# Editing a minibinder against a bacterial amidohydrolase-related protein

The target is a bacterial amidohydrolase-related domain-containing protein.

Target sequence: MIEFDMPGTIHASSTFNPAHHVTASHYIAQHHSAGVEILGSRVFQDFPNLKIIISHGGGAIPYQWSRHRGSHVMLGLELFEDAARRVYRDMAIYDQESMEMLIKRVSVDNVLFATEMFGAVNAIDPQTGRSFEDVRSLFDAIDWLSDEDRQKIYEGNARKVYGGRLPSAS

Starting binder: PTRDNILVMIILFNNYTARAEGGHFSDDDYDDVLDRARSASDDELMDRRRDVKSELREYAEEDPRYGAIYDFIIQNFEN

Folding the sequences together gives this model.
Amino acid sequence: MIEFDMPGTIHASSTFNPAHHVTASHYIAQHHSAGVEILGSRVFQDFPNLKIIISHGGGAIPYQWSRHRGSHVMLGLELFEDAARRVYRDMAIYDQESMEMLIKRVSVDNVLFATEMFGAVNAIDPQTGRSFEDVRSLFDAIDWLSDEDRQKIYEGNARKVYGGRLPSAS
Amino acid sequence: PTRDNILVMIILFNNYTARAEGGHFSDDDYDDVLDRARSASDDELMDRRRDVKSELREYAEEDPRYGAIYDFIIQNFEN
Repeated sequence: MIEFDMPGTIHASSTFNPAHHVTASHYIAQHHSAGVEILGSRVFQDFPNLKIIISHGGGAIPYQWSRHRGSHVMLGLELFEDAARRVYRDMAIYDQESMEMLIKRVSVDNVLFATEMFGAVNAIDPQTGRSFEDVRSLFDAIDWLSDEDRQKIYEGNARKVYGGRLPSAS
Repeated sequence: PTRDNILVMIILFNNYTARAEGGHFSDDDYDDVLDRARSASDDELMDRRRDVKSELREYAEEDPRYGAIYDFIIQNFEN
């Protein structure tokens, strides 16, 4: 029997916790918390073909990078930067500076450009006149990426995560 | 779901619940869970997957600390 192995995706969908008052903060906290748990585990050593995507850039992990690096040293775990490069992140992050930080922290090889349909930030930015969800324009404005890096983020990395498990005829 | 996804689901469940209850999930505990899960038949793993899912749902309904891991496991390893 051919085993069909698809990547896991970390994306918050609901909460039964009445203490969470803001949907945006709830989703980000869940992505961050789940990401920290998987990165601190041994599962990637025992399952080297495991592919995990953390939605919305993985919460505040790129912003709190040195805190997590310190935590892994204190606990005797794998160096955080090595663990973090075992997962992929999508760029459903509505800010160019945050996209640049994400790419620099985890490597161009571990970032996916995802144009998922969202209603979470369905508004026009009064400063630019563009939708906050116009992620493509924000990504395209990053001027230090090579054409090869752009191809990786736009297409190549997704083919590595998904394409190797699908029949070639499709 | 694949066997590996079910194995990862079981491991993360045991690790998180042990830590949330103030205990430890040692390397020996990890090895024991992994060895038992790897020796199980496909039918046994599907039964355990169902049990883990049911238990996580109950925990998440009673204790907010389980909400994040419940969403992660159900969204990523149920299907």

All structures and outcomes here are computed rather than measured, with each edit's effect inferred from a predicted interface.

## Round 1: Arg19→Asn

Arg19→Asn shortens a side chain in binder helix 1, whose contacts are unknown because the starting design cannot be placed reliably. Predicted affinity is about the same, so the start remains the running best. The variant's placement is also uncertain.

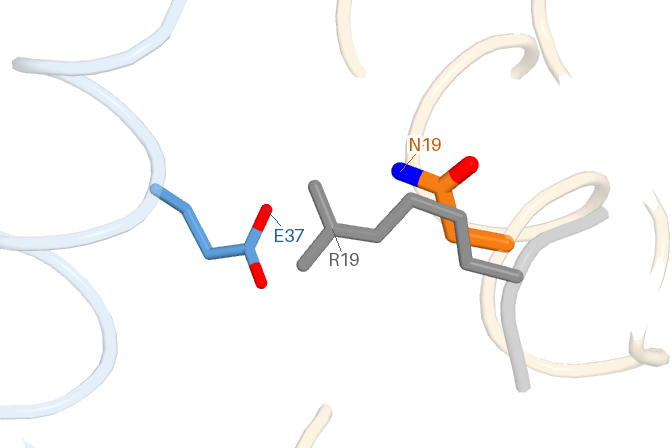
Arg19→Asn near target Glu37, with the old side chain gray, the new one orange and target residues blue. Only one of the repeated predictions is pictured each time, with dashes for its possible hydrogen bonds; the text goes by what most predictions agree on, which may be fewer bonds.

## Round 2: Asp35→Ser/Gly67→Ile/Gln75→Met

These edits alter helices 2 and 4, again without known prior contacts. Predicted binding improves, making this the running best. In helix 4, Ile67 meets target Tyr27 and Met75 meets target Ile53, while Ser35 has no steady partner. The added hydrophobic surface may anchor the helix, though no edit is tested alone.

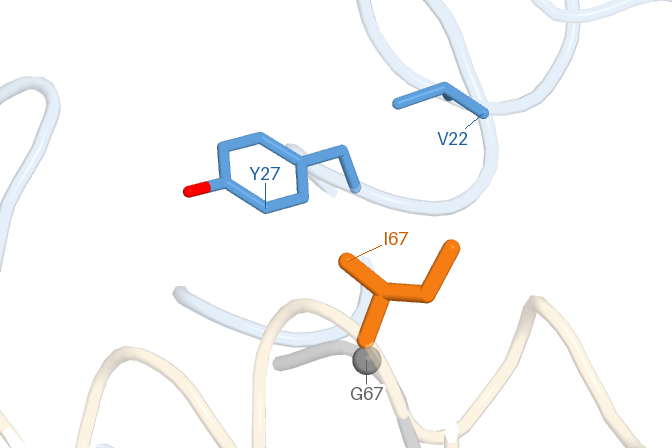
Gly67→Ile near target Val22 and Tyr27, with the old binder overlaid on the new pose.

## Round 3: Val8→Ile/Ala68→Leu

Binder Val8 nestles against target Val43, Phe47 and Leu50, and Ala68 against target Tyr27, Gln30 and His31. The model estimates that enlarging both diminishes binding, so neither edit is kept. The pose becomes uncertain, perhaps because one or both sites lack room.

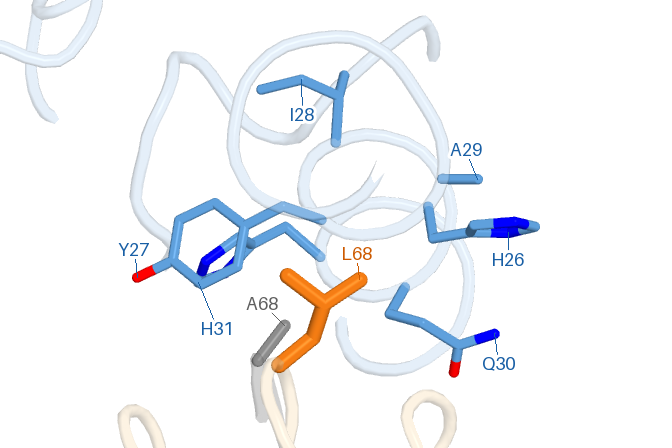
Ala68→Leu overlaid on the earlier pose, near target Tyr27, Gln30 and His31.

## Round 4: Tyr16→Asn/Tyr30→Phe/Phe77→Met

Binder Tyr16 and Tyr30 hydrogen-bond to target Glu37 and Asp46 respectively, while Phe77 touches target Leu50 and Ile52. If you make these edits, predicted binding falls sharply, and the running best stands. No reliable pose remains; losing both tyrosine hydroxyls may contribute.

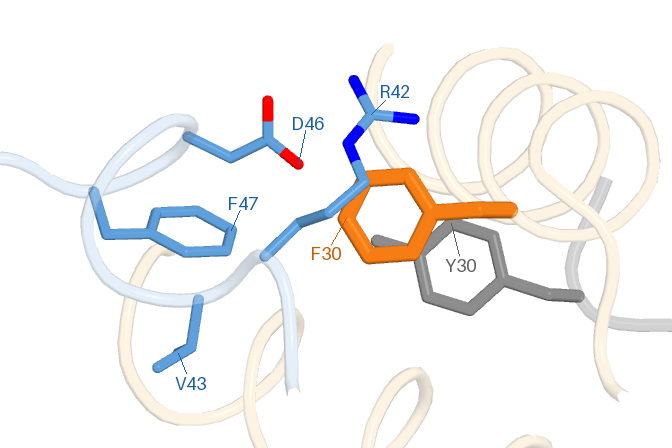
Tyr30→Phe near target Arg42, Val43, Asp46 and Phe47.

## Round 5: Asp27→Gly/Tyr30→Phe/Asn76→Asp

Binder Asp27 grazes target Arg42, Tyr30 bonds to target Asp46, and Asn76 hydrogen-bonds to the backbone of target Ile53. Predicted affinity worsens greatly, and the edits are dropped. The binder has no clear placement. Lost hydrogen bonds could be responsible, as could glycine loosening helix 2.

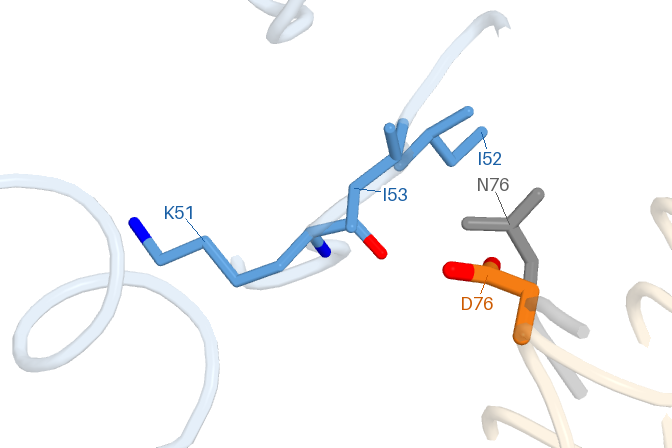
Asn76→Asp overlaid on the earlier pose, near target Lys51, Ile52 and Ile53.

## Round 6: Arg65→Lys

Arg65, in binder helix 4, brushes target His26 and Gln30. With lysine, modelled binding improves over the running best, and the edit carries forward. Lys65 makes a backbone hydrogen bond with target Gln30. The benefit may be partly indirect: Leu12 and Arg19 gain packing against target Ile38 and Glu37 respectively, although some other contacts disappear.

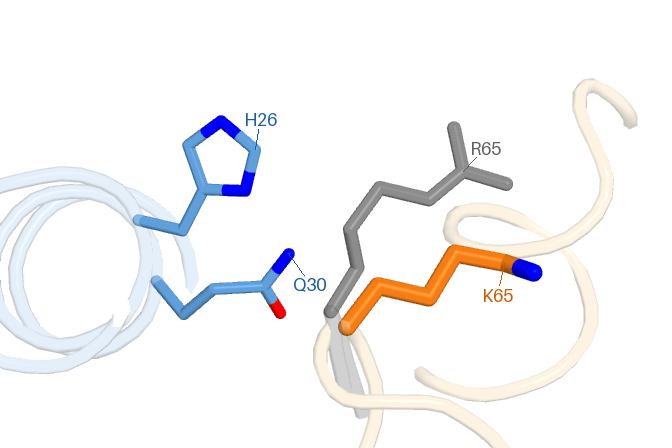
Arg65→Lys near target His26 and Gln30.

## Round 7: Leu7→Val/Tyr16→Ile/Tyr30→Gln

Binder Leu7 touches target Phe47, Tyr16 lies against target Ala34 and Glu37, and Tyr30 covers target Arg42, Val43 and Asp46. The model estimates much weaker binding, so the set is discarded. The pose is unresolved, plausibly because smaller side chains cannot replace the packing of two rings.

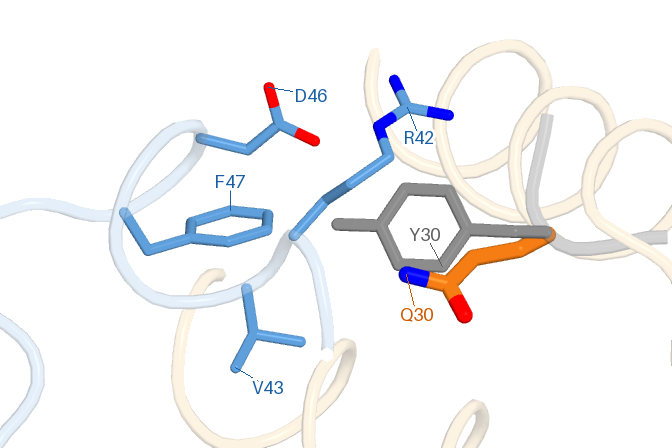
Tyr30→Gln overlaid on the earlier pose, near target Arg42, Val43, Asp46 and Phe47.

## Round 8: Asp27→Asn

Asp27, in binder helix 2, is just within reach of target Arg42. If you substitute asparagine, expected binding goes down, so aspartate stays. The slight contact persists, but Tyr30 loses packing with target Val43 and Phe72 with target Ile54. Removing a negative charge may weaken attraction to the arginine.

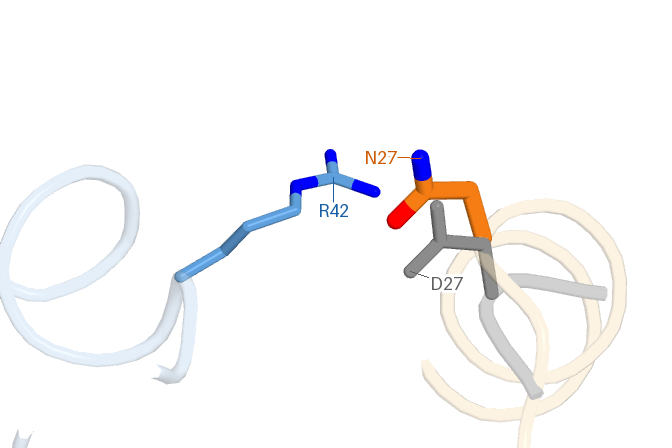
Asp27→Asn near target Arg42.

## Round 9: Leu7→Met/Asn15→Met

In binder helix 1, Leu7 rests on target Phe47 and Asn15 only skims target Glu37. Predicted affinity improves, giving a new running best. The pose shifts, with Met7 retaining its partner and Met15 reaching target Glu37, Ile38 and Ser41. That longer, nonpolar side chain at position 15 is a plausible contributor, but the two edits are not separated.

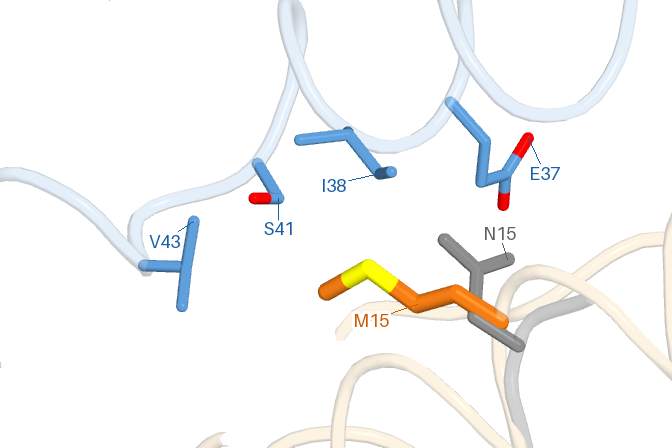
Asn15→Met near target Glu37, Ile38 and Ser41, with the old binder overlaid on the new pose.

## Round 10: Tyr16→His/Arg19→Tyr

Binder Tyr16 now contacts target Gln30, His31 and Ala34, while Arg19 forms a salt bridge with target Glu37. Computed binding holds roughly steady, and the running best is unchanged. In a shifted pose, His16 hydrogen-bonds to target Glu37 and Tyr19 leans on it, perhaps offsetting the lost salt bridge.

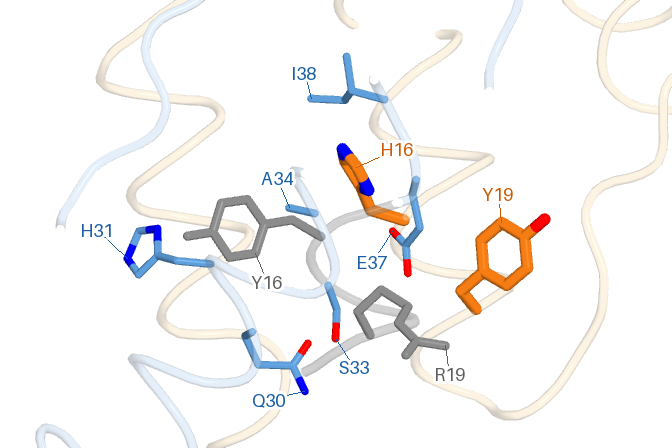
Tyr16→His/Arg19→Tyr near target Gln30, His31, Ala34 and Glu37.

## Round 11: Asp31→Leu/Asp32→Ser/Glu44→Arg

Binder Asp31 forms a salt bridge with target Arg42; Asp32 and Glu44 have no stable target partners. The model estimates a large loss of binding, and the edits are dropped. Placement becomes unreliable, possibly through the broken salt bridge or the overall shift toward positive charge.

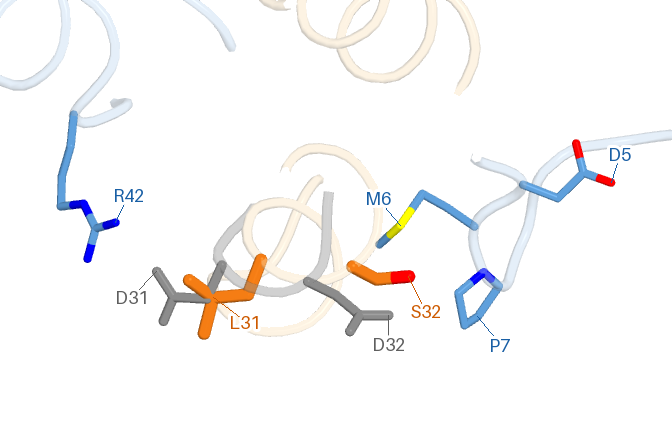
Asp31→Leu/Asp32→Ser overlaid on the earlier pose, near target Asp5, Met6, Pro7 and Arg42.

## Round 12: Asn76→Trp

Asn76, in binder helix 4, touches target Ile52 and Ile53 and hydrogen-bonds to the latter's backbone. If you put tryptophan here, predicted binding goes down, so asparagine stays. The binder shifts, and Trp76 contacts only target Ile52. A small amide seems to suit this strand's backbone better than a bulky ring.

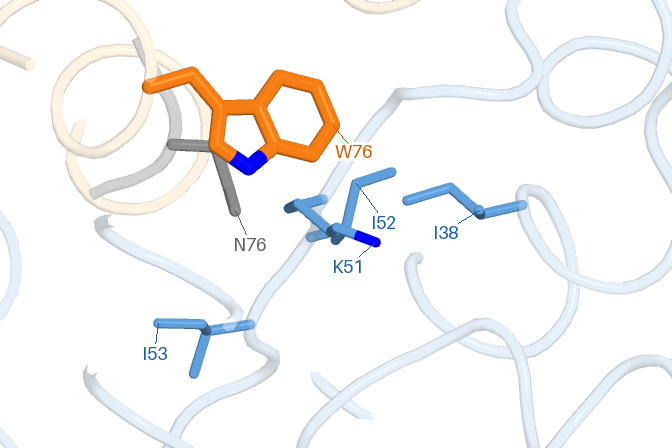
Asn76→Trp near target Ile52 and Ile53, with the old binder overlaid on the new pose.

## Round 13: Gly23→Ile/Asp27→Asn/Asp32→Ala

Gly23 sits in a binder loop and both aspartates in helix 2, none now in steady contact with the target. Predicted affinity improves, and all three edits carry forward. The pose shifts and Ile23 meets target Ile2, possibly extending the hydrophobic interface. Asn27 and Ala32 make no lasting contact, so Asp27→Asn, unfavorable alone earlier, may simply be tolerated here.

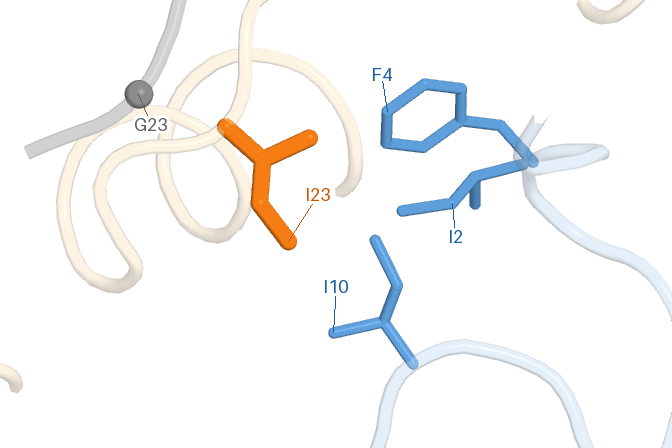
Gly23→Ile near target Ile2, Phe4 and Ile10.

## Round 14: Asp63→Tyr

Asp63, in a binder loop, lightly contacts target Thr15. Modelled binding stays about level with the running best, and the edit is not kept. Tyr63 rests against target Ala12 and Glu21 gains packing with target Ser13, but these additions bring no clear benefit.

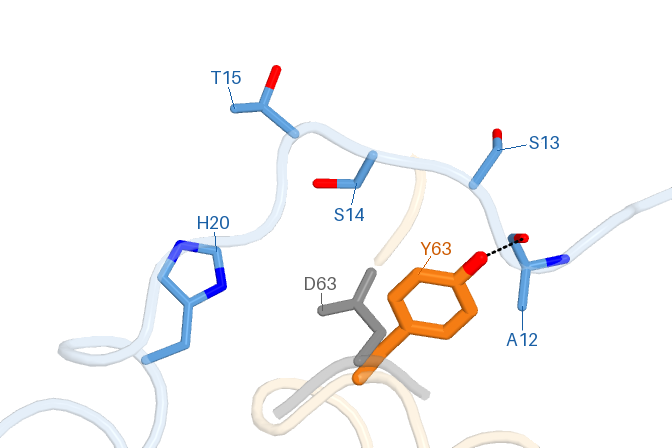
Asp63→Tyr near target Ala12, Ser13 and Thr15.

## Round 15: Met7→Leu/Phe25→Ser/Phe72→Ile

Binder Met7 touches target Phe47, Phe25 meets target Phe4, and Phe72 spans target Ala34, Ile52 and Ile54. The model estimates diminished binding, so the running best stands. In a shifted pose, Leu7 keeps its partner, Ser25 has none, and Ile72 touches target His31 and Ile54. Lost aromatic packing is a likely cost.

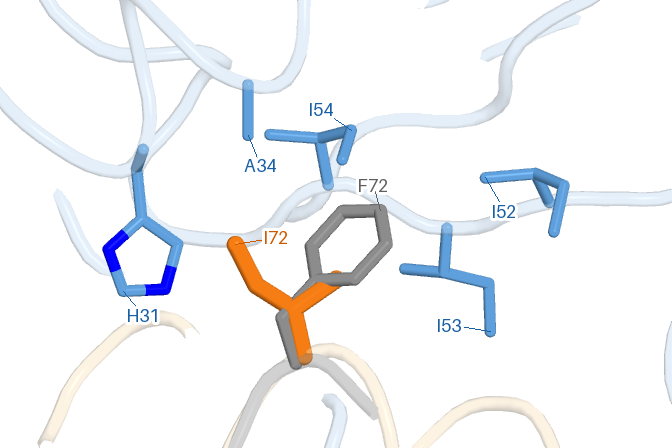
Phe72→Ile near target His31, Ala34, Ile52 and Ile54.

## Round 16: Val8→Arg/Phe25→Tyr/Phe77→His

Binder Val8 sits among target Val43, Phe47 and Leu50, with Phe25 on target Phe4 and Phe77 on target Ile52. If you make these edits, predicted binding drops steeply, and none is retained. The pose shifts, Tyr25 and His77 disengage, and Arg8 lies against target Phe47 and Leu50. Polar groups probably suit these hydrophobic surfaces poorly, and new hydrogen bonds from binder Asn79 do not compensate.

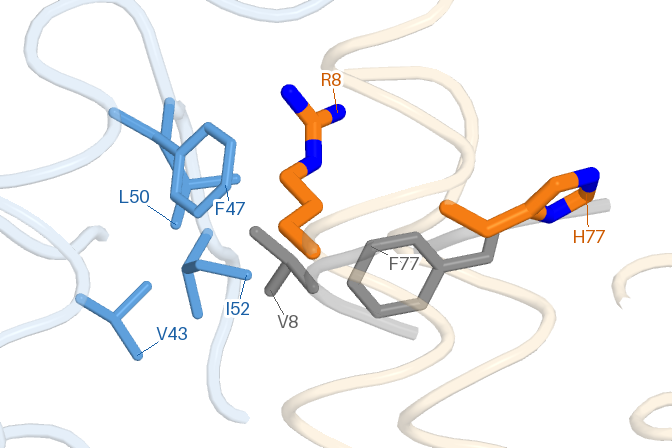
Val8→Arg/Phe77→His near target Val43, Phe47, Leu50 and Ile52.

## Round 17: Glu21→Gln

Glu21, in binder helix 1, hydrogen-bonds to target Ser13. Predicted affinity is roughly maintained, and the running best keeps glutamate. Gln21 has no steady contact, suggesting that the bond contributes little.

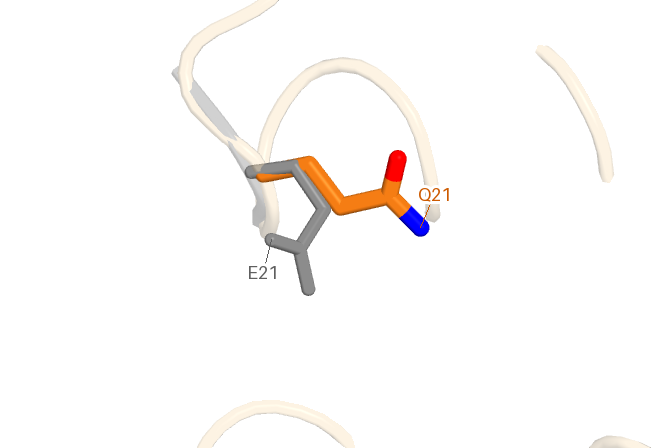
Glu21→Gln with the old binder overlaid on the new pose and no target residue close enough to draw.

## Round 18: Asp4→Pro/Val8→Leu/Asn27→Ser

Binder Asp4 touches target Phe47, Val8 contacts target Val43, Phe47 and Leu50, and Asn27 has no steady partner. Computed binding deteriorates greatly versus the running best, so the edits are discarded. Pro4 additionally reaches target Leu50, Leu8 reaches target Ile52, and Ser27 grazes target Arg42, but Tyr30 loses its hydrogen bond to the backbone of target Val43. Crowding or strain from proline is possible, though the contacts do not explain so large a loss.

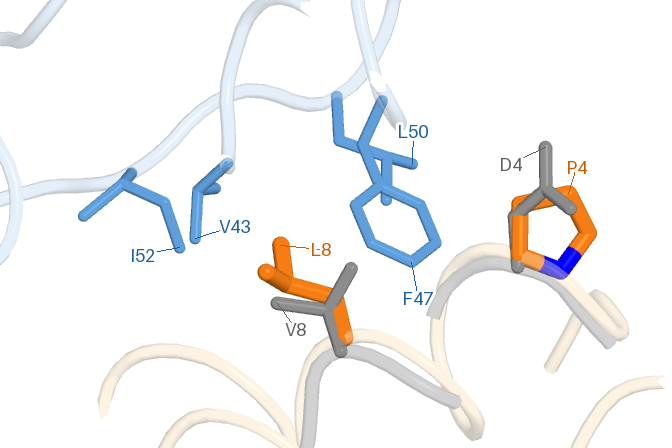
Asp4→Pro/Val8→Leu near target Val43, Phe47, Leu50 and Ile52.

## The resulting design

The overall best comes from round 13 and carries Leu7→Met/Asn15→Met/Gly23→Ile/Asp27→Asn/Asp32→Ala/Asp35→Ser/Arg65→Lys/Gly67→Ile/Gln75→Met. It is predicted to bind far better than the start, with a confidently modelled interface.

Final binder: PTRDNIMVMIILFNMYTARAEGIHFSNDDYDAVLSRARSASDDELMDRRRDVKSELREYAEEDPKYIAIYDFIIMNFEN

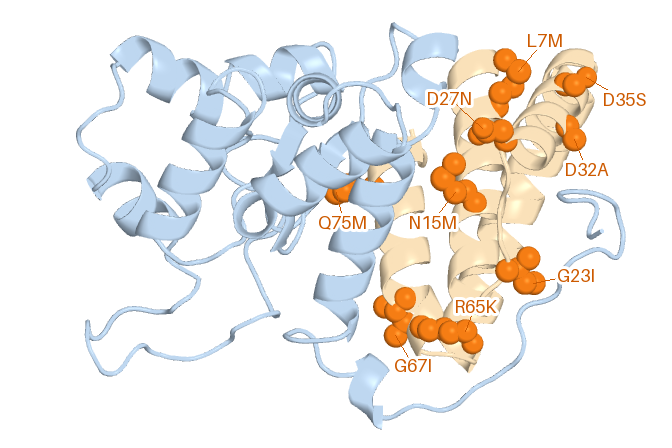
The final complex, with the target pale blue, the binder pale orange and side chains that differ from the start as orange spheres.

## What this target wants from a binder

The predictions favor broad hydrophobic coverage. Binder Met7 and Val8 cover target Phe47, Met15 lies against target Glu37, and Ile23 and Phe25 meet target Ile2 and Phe4. In helix 4, Ile67 and a small Ala68 face target Tyr27, while Phe72, Met75 and Phe77 line the target strand from Ile52 to Ile54.

They also favor specific polar partners: Tyr30 for target Asp46, Asp31 for target Arg42, Asn76 for the backbone of target Ile53, and lysine over arginine at binder position 65. Of these, only positions 65 and 76 are tested alone.

The predictions argue against enlarging binder Val8, Ala68 or Asn76, replacing Tyr30 or Asp31, and making the contacting phenylalanines more polar. Most of that evidence comes from combined edits, so each position's share remains uncertain.